The binder covered a largely helical face of large ribosomal subunit protein uL29 from Parachlamydia, where exposed hydrophobic side chains lay among lysines, histidines and other polar residues.

Target sequence: MSKARELINQSLDELQASLSDKRKELYALVVAKKNTKKLEKPHRIPSLKKDIARLHTVIHAKTLQEQSQAV

Starting binder sequence: MSEADRIRLLKNLLNNGEGMLEFVQIMEMDMDDPGDKEVLRTLGATNAGMIADVKATIAASKNPSPEELELMKKALDTMGKSMALIEKLMAQ

Here is the predicted structure of the unmutated complex.
């Protein structure tokens, strides 16, 4: 059901790798859209934005947990 | 906190912060509304300044300090608020 719970179980390194890949794909799609004014995969840009935001939120939460637990 | 734990947290903080800045830049490129672009531009500038402060503080000191810890907390708070604002923009 919740993708956020699946992401929380992944390591920070795995999450950062996924984030980097999705960010590169989003950049390529946005640039292609601007250059051609034609959207090749119209559902992919909103989907990638949501995925990237979710990844950042999970990474942020895990970093806060590590800071709290390190005390 | 152990030195290894401190270094790992600082690396993760900077890595996530820099990744978020790149995301904001891409979102601005894709945004049509000038108001939304300005929100993203301001958000990016605020986070870039915070990241630069964290980097400068770390470079100047290799030991934990109350100032460094407080800066880390402030940076985490700023990034959390930034993500909330980004989520609002995407919901429009």
């Amino acid at each position: 059901m919740s993708k956020a719970r699946e992401l929380i179980n992944q390591s920070l390194d795995e999450l950062q790798a996924s984030l980097s890949d999705k960010r590169k794909e989003l950049y390529a799609l946005v640039v292609a859209k601007k250059n051609t004014k034609k959207l090749e995969k119209p559902h992919r840009i909103p989907s990638l934005k949501k995925d990237i935001a979710r990844l950042h939120t999970v990474i942020h939460a895990k970093t806060l947990q590590e800071q709290s637990q390190a005390v | 906190m152990s030195e290894a734990d401190r270094i790992r947290l600082l690396k993760n903080l900077l890595n996530n912060g820099e990744g978020m800045l790149e995301f904001v830049q891409i979102m601005e490129m894709d945004m049509d509304d000038p108001g939304d672009k300005e929100v993203l531009r301001t958000l990016g500038a605020t986070n870039a300044g915070m990241i630069a402060d964290v980097k400068a503080t770390i470079a100047a000191s290799k030991n934990p300090s109350p100032e460094e810890l407080e800066l880390m907390k402030k940076a985490l708070d700023t990034m959390g608020k930034s993500m909330a604002l980004i989520e609002k923009l995407m919901a429009q």

The binder's first helix ran across target Arg23, Leu26, Tyr27, Val30 and Ile52, with Lys33 and Lys49 alongside. Its third helix followed the target from Lys49 to Leu64. Every structure and every effect on binding described here was predicted by computation, and none was measured. Each variant was compared with the template, the best design up to that point.

## Variant 1: Asp30→Ser

Binder Asp30, in the first helix, rested against target Val30 and formed salt bridges with Lys33 and Lys49. With serine there, the design was expected to be a weaker binder, and the template stood. Ser30 still met Val30 and hydrogen-bonded to Lys49, but the salt bridges were gone and contacts shifted farther along the helix. A neutral hydroxyl was probably a poorer partner for the lysines than a carboxylate.

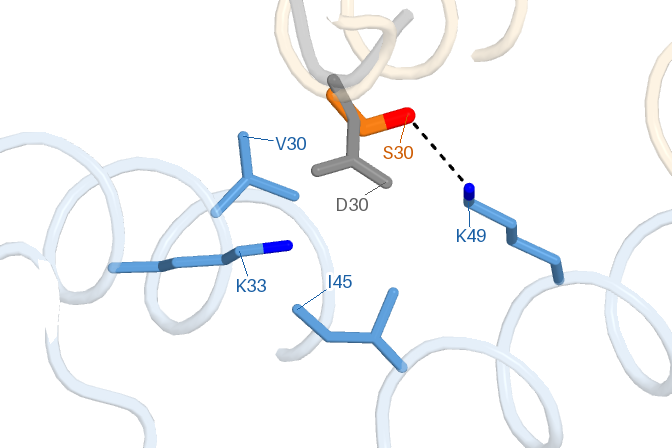
Binder Asp30→Ser beside target Val30, Lys33, Ile45 and Lys49, with the old side chain gray, the new one orange and target residues blue. Only one of the repeated predictions is pictured each time, with dashes for its possible hydrogen bonds; the text goes by what most predictions agree on, which may be fewer bonds.

## Variant 2: Gly19→Ser

Gly19, in the binder's first helix, only grazed target Arg23 and His56. The serine variant was expected to be a stronger binder and became the template. Ser19 hydrogen-bonded to target Gln16. Nearby, binder Asn16 left target His56 and Ile59 to bond with Gln16 and Thr63, while binder Asn12 bonded with target Glu66. Replacing a flexible glycine may have steadied the helix and settled these polar groups.

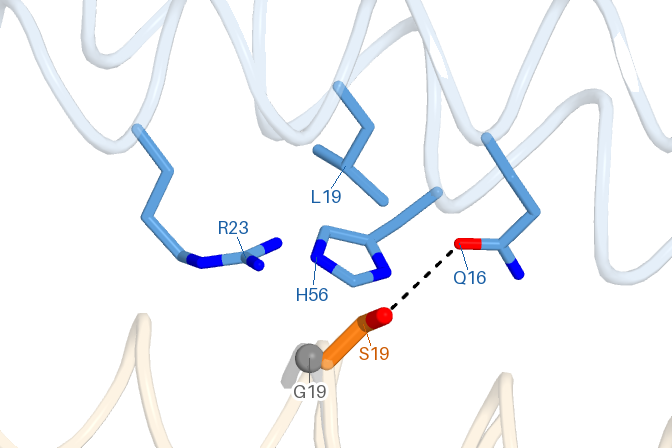
Binder Gly19→Ser with target Gln16, Leu19, Arg23 and His56.

## Variant 3: Ser19→Ala

This substitution removed the hydroxyl through which binder Ser19 bonded to target Gln16. Predicted binding was about the same, and serine stayed. Ala19 made only glancing contact with target Gln16, Leu19, Arg23 and His56. The earlier gain therefore seemed to owe more to having a small side chain in place of glycine than to serine's hydrogen bond.

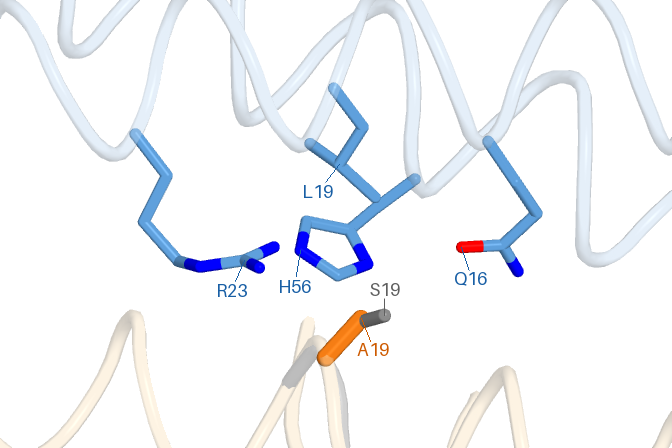
Binder Ser19→Ala with target Gln16, Leu19, Arg23 and His56.

## Variant 4: Lys73→Arg

Lys73, in the binder's third helix, lay just within reach of target Gln67. The arginine variant was expected to bind comparably and was not adopted. Arg73 was equally peripheral, which probably explained the indifference, although binder Met90 lost its packing against target Lys50 and Ala53.

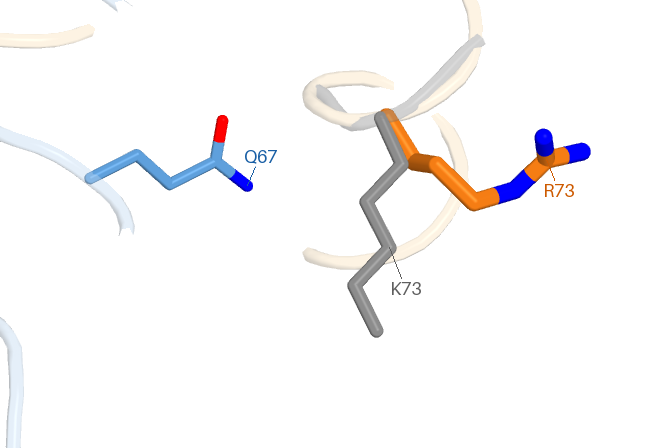
Binder Lys73→Arg near target Gln67.

## Variant 5: Leu76→Val

Binder Leu76, in the third helix, lay against target Thr63, Leu64 and Gln67 and made a backbone hydrogen bond to His60. Shortening it left expected binding essentially unchanged, so leucine remained. Val76 kept the bond and packed against His60 instead, suggesting that leucine's longer reach was dispensable.

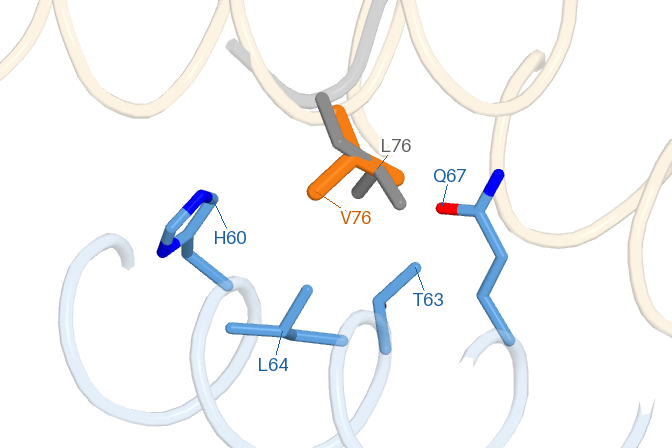
Binder Leu76→Val with target His60, Thr63, Leu64 and Gln67.

## Variant 6: Met90→Trp

Near the end of the binder's third helix, Met90 nestled against target Lys49, Lys50 and Ala53. Tryptophan was expected to make a weaker binder and was set aside. Trp90 found no stable contact, and binder Met1 and Glu87 lost touch with target Ala70 and Thr57, respectively. Flexible methionine probably followed this surface more easily than a large, rigid ring.

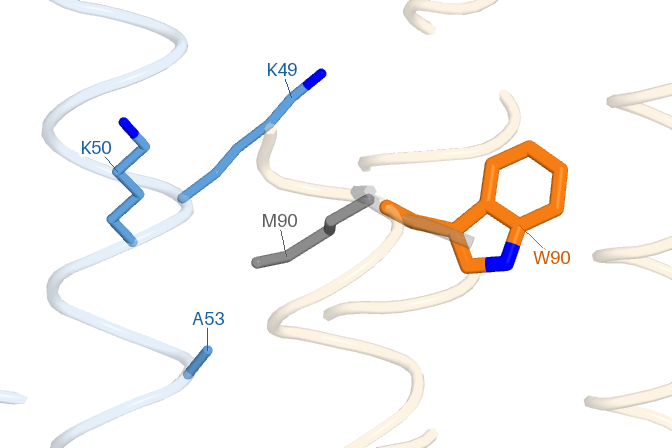
Binder Met90→Trp with target Lys49, Lys50 and Ala53.

## Variant 7: Met83→Lys

Binder Met83, also in the third helix, sat against target Ala53 and His56. A weaker binder was expected from the lysine substitution, and the template held. Lys83 lay against target Thr57 instead, while binder Met79 picked up His60. The likely cost was trading nonpolar packing for a positive charge near an already basic surface.

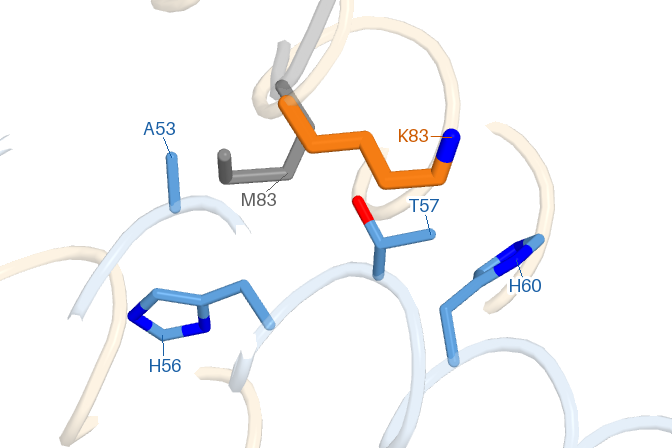
Binder Met83→Lys with target Ala53, His56, Thr57 and His60.

## Variant 8: Arg8→Lys, Phe23→His, Ile26→Arg, Leu76→Phe

Binder Arg8 formed a salt bridge with target Glu66, and binder Leu76 met target His60, Thr63, Leu64 and Gln67. In the first helix, binder Phe23 lay against target Leu26, Lys49, Ile52 and His56, and binder Ile26 against target Arg23, Leu26, Tyr27 and Val30.

This variant was expected to be a far weaker binder and was dropped. The prediction could not place it reliably on the target. Polar or charged side chains at binder positions 23 and 26 plausibly disrupted the hydrophobic center, though no substitution was isolated.

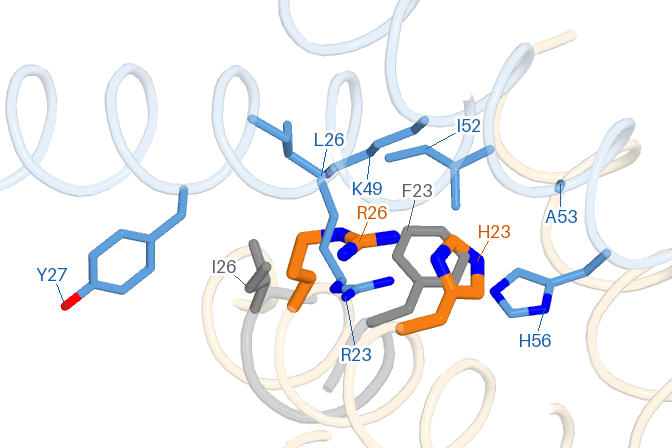
Binder Phe23→His and Ile26→Arg, laid onto the template's pose, with target Arg23, Leu26, Tyr27, Lys49, Ile52, Ala53 and His56.

## Variant 9: Met1→Leu, Asn16→Ser, Glu22→Leu, Asp30→Ile

Binder Met1, in the terminal loop, touched target Ala70, and binder Asn16 bonded to target Gln16 and Thr63. Binder Glu22 paired with target Arg23, and binder Asp30 with target Lys33 and Lys49. Together, the substitutions were expected to give a much weaker binder, and none was kept. The binding arrangement was too uncertain to assign contacts. Removing both carboxylates while shortening Asn16 may have stripped away too much polar pairing.

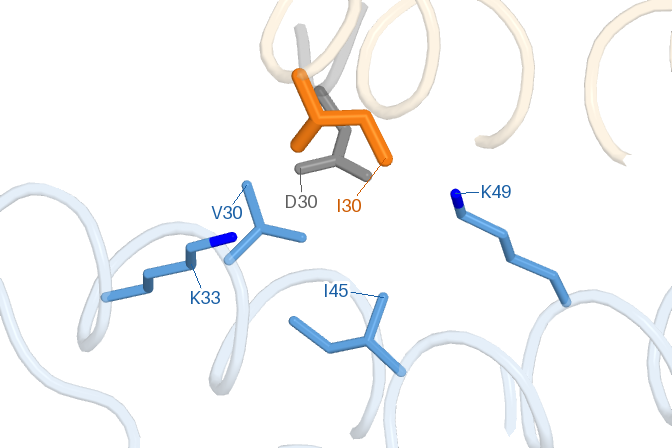
Binder Asp30→Ile with target Val30, Lys33, Ile45 and Lys49.

## Variant 10: Leu76→Met

Binder Leu76, which packed against target Thr63, Leu64 and Gln67, was exchanged for an unbranched side chain. The result was expected to be neither a stronger nor a weaker binder, leaving the template in place. Met76 retained Thr63, Leu64 and the backbone bond to target His60, but not Gln67. As with valine, exact shape appeared to matter little.

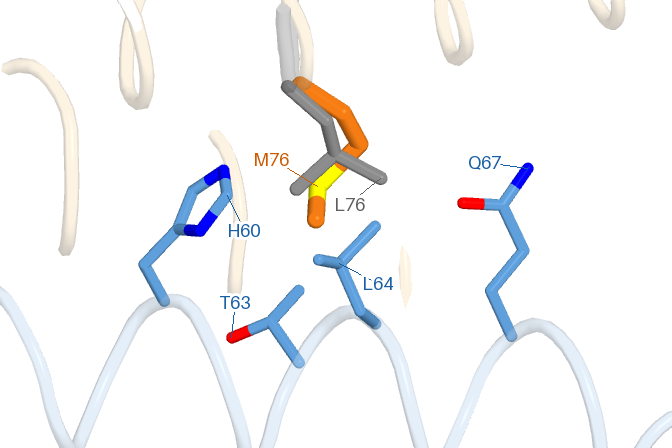
Binder Leu76→Met with target His60, Thr63, Leu64 and Gln67.

## Variant 11: Ile26→Val

Binder Ile26 spanned target Arg23, Leu26, Tyr27 and Val30. Trimmed to valine, it was expected to yield a weaker binder, so isoleucine stayed. Val26 held the hydrophobic partners but no longer reached Arg23. Isoleucine's extra carbon probably completed the fit against the nonpolar stem of that arginine.

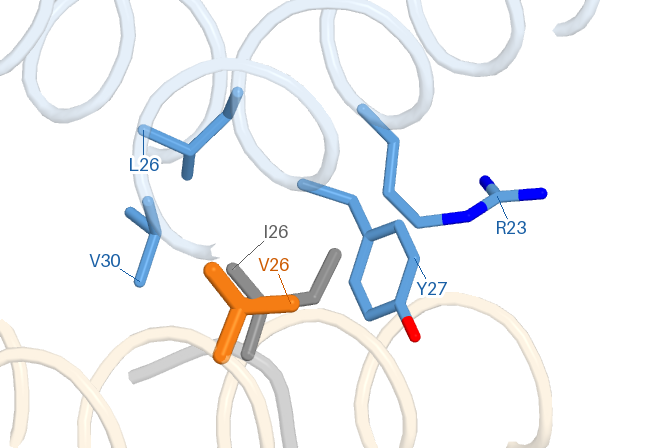
Binder Ile26→Val with target Arg23, Leu26, Tyr27 and Val30.

## Variant 12: Asn15→Lys, Glu22→Gln, Gly35→Asp, Met79→Leu

In the binder's first helix, Asn15 brushed target Gln16, and Glu22 formed a salt bridge with target Arg23. Binder Gly35, in the second helix, had no lasting target contact, and binder Met79, in the third, skimmed target His60.

The combination was expected to be a stronger binder, and all its substitutions entered the template. Lys15 formed a salt bridge with target Asp13 and packed against Gln16, while Gln22 held Arg23 through packing and a hydrogen bond. Asp35 stayed off the interface and Leu79 remained marginal. Binder Leu76 exchanged its backbone bond to target His60 for packing. The new charge pair was a plausible contributor, but credit could not be divided.

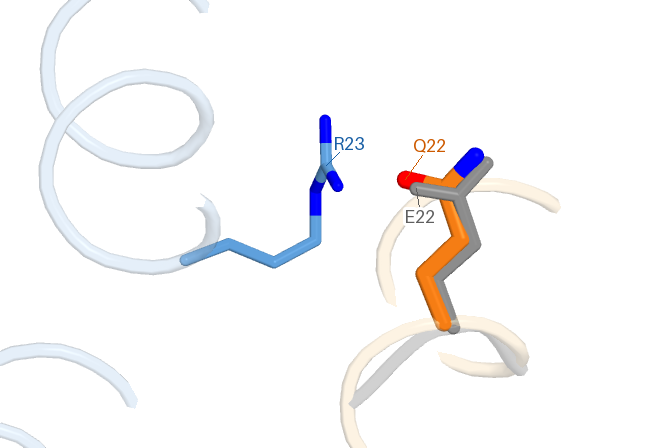
Binder Glu22→Gln with target Arg23.

## Variant 13: Asn12→His, Ile26→Thr, Met72→Phe, Met83→Phe

Binder Asn12 bonded to target Glu66, and binder Ile26 covered the patch around target Tyr27. In the binder's third helix, Met72 grazed target Gln67 and Met83 rested on target His56. A far weaker binder was expected, and the template was retained.

His12 moved to target Leu12 and Thr63, while Thr26, like valine earlier, missed Arg23. Phe72 had no persistent contact, and Phe83 spread over target His56, Thr57 and His60. Binder Asn16 and Ser19 lost their bonds to target Gln16. Poorer packing at binder position 26 and a rearranged polar network may both have contributed.

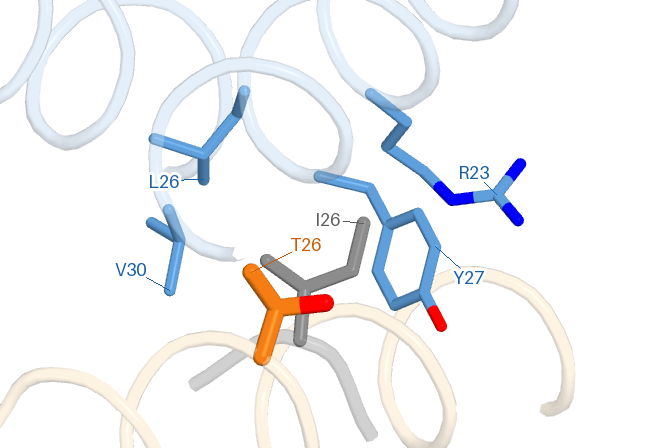
Binder Ile26→Thr with target Arg23, Leu26, Tyr27 and Val30.

## Variant 14: Leu9→Arg, Lys15→Tyr, Asn16→Ile, Asp30→Glu

Along the binder's first helix, Leu9 lay against target Glu66 and Gln67, and Lys15 paired with target Asp13. Binder Asn16 bonded to target Gln16 and Thr63, and binder Asp30 bridged target Lys33 and Lys49. The variant was expected to be a much weaker binder and went no further.

Arg9 and Tyr15 bonded to the target backbone at Glu66 and Gln16, respectively, and Ile16 packed against target His56, Ile59 and His60. Glu30 kept its salt bridge to Lys33 but merely leaned on Lys49. The new contacts apparently failed to repay the lost polar pairings, including the one with Asp13.

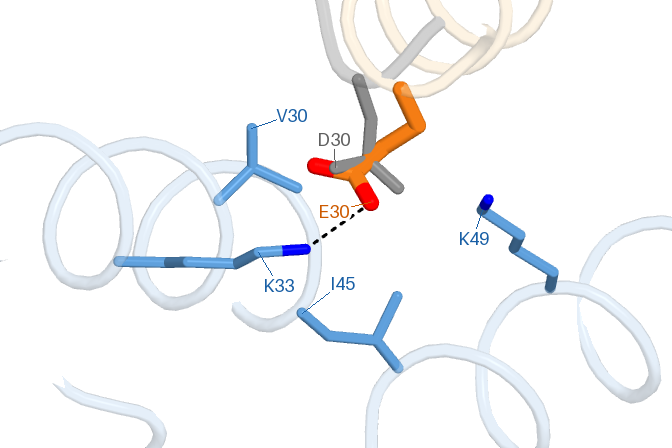
Binder Asp30→Glu with target Val30, Lys33, Ile45 and Lys49.

## Variant 15: Met20→Ser, Met29→Asp, Met72→Tyr, Met83→Thr

Binder Met20 and Met83 both touched target His56, and binder Met72 skirted target Gln67. Binder Met29 covered target Tyr27 and Val30, with a backbone bond to Lys34. Replacing these methionines was expected to produce a far weaker binder, so they all stayed.

Ser20 scarcely reached His56, and Asp29 gave up its hydrophobic packing for a salt bridge with Lys34. Tyr72 met Gln67, and Thr83 met target His56 and Thr57, but binder Leu76 and Met90 lost some packing. The combined loss of nonpolar contact probably outweighed the new charge pair.

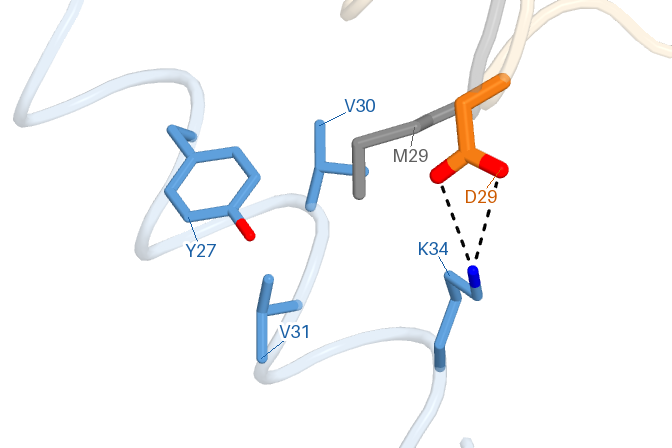
Binder Met29→Asp with target Tyr27, Val30, Val31 and Lys34.

## Variant 16: Leu9→Asn, Gln22→Leu, Asp30→Ser, Leu76→Asn

Binder Leu9 lay against target Glu66 and Gln67, and binder Gln22 bonded to target Arg23. Binder Asp30 paired with target Lys33 and Lys49, and binder Leu76 packed against target His60, Thr63, Leu64 and Gln67. This variant was expected to be about as strong a binder as the template, which it did not replace.

Asn9 touched Gln67, Leu22 rested on Arg23, and Ser30 bonded to Lys49. Asn76 kept Leu64 and hydrogen-bonded to Gln67, while binder Arg8 lost its salt bridge to Glu66. Asp30→Ser had been unfavorable alone, so other substitutions or the newer template may have compensated. The contacts did not show how.

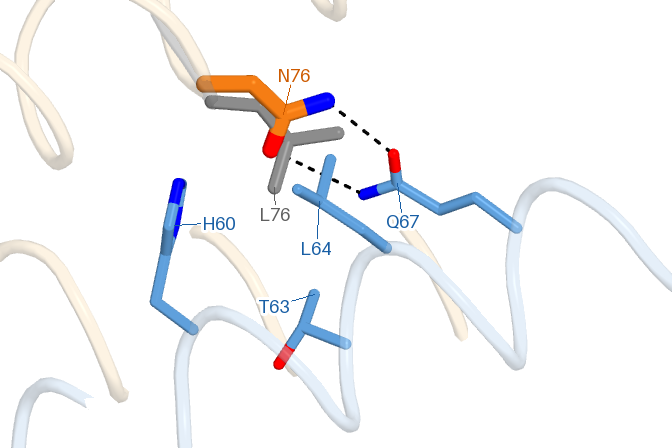
Binder Leu76→Asn with target His60, Thr63, Leu64 and Gln67.

## Variant 17: Lys15→Glu, Ile26→Val, Met27→Tyr, Met90→Trp

Binder Lys15 paired with target Asp13, and binder Ile26 lay against target Arg23, Leu26, Tyr27 and Val30. Binder Met27 and Met90 both touched target Lys49, with Met90 also reaching Lys50 and Ala53. The expectation was a far weaker binder, and the template remained.

Glu15 put a negative charge beside Asp13, and Val26 lost target Arg23 and Val30. Tyr27 of the binder kept Lys49, while Trp90 now met Lys49 and Lys50 but missed Ala53. Charge repulsion likely compounded the substitutions at positions 26 and 90, each already unfavorable alone.

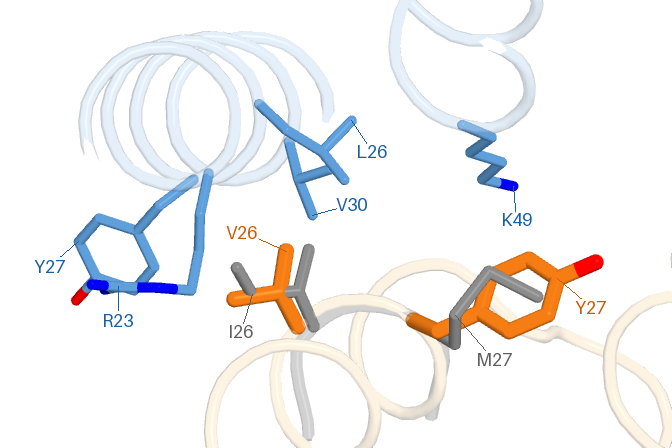
Binder Ile26→Val and Met27→Tyr with target Arg23, Leu26, Tyr27, Val30 and Lys49.

## The final design

The best design was variant 12, carrying Asn15→Lys, Gly19→Ser, Glu22→Gln, Gly35→Asp and Met79→Leu. It was expected to be a far stronger binder than the starting design, and its interface was predicted with confidence.

Final binder sequence: MSEADRIRLLKNLLKNGESMLQFVQIMEMDMDDPDDKEVLRTLGATNAGMIADVKATIAASKNPSPEELELMKKALDTLGKSMALIEKLMAQ

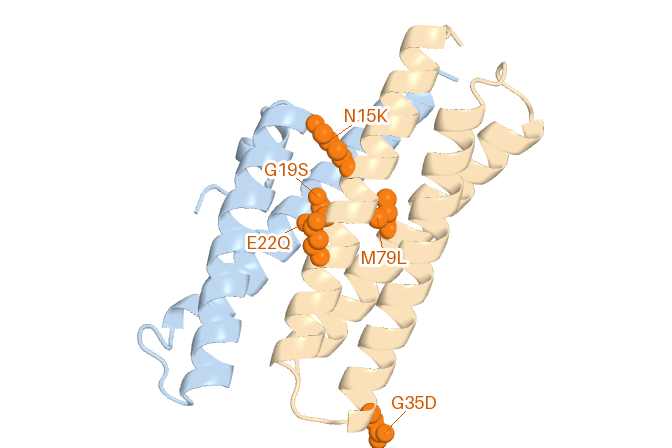
The whole final complex, with the target pale blue, the binder pale orange and side chains that differ from the start shown as orange spheres.

## What the predictions favored

The predictions favored a hydrophobic center, with binder Phe23, Ile26 and Met29 covering target Leu26, Tyr27, Val30 and Ile52. Evidence was direct for Ile26, where even valine fell short, and came from combined substitutions for the others. On the third helix, methionine was preferred to lysine at position 83, beside target His56, and to tryptophan at position 90, beside target Lys49, Lys50 and Ala53.

Around that center, the favored design matched the target's charges, with binder Asp30 facing Lys33 and Lys49 and binder Lys15 facing Asp13, though serine at 30 was tolerated in one combination. Binder Asn16 supplied hydrogen bonds to target Gln16 and Thr63, and position 19 preferred a small serine or alanine to glycine. Binder position 22 did not need a negative charge, and positions 73 and 76 accepted some variation.

The changes to avoid, as predicted, were shrinking the central hydrophobic side chains or making them polar, placing an acid beside target Asp13, and removing several polar pairings along the first helix without compensation.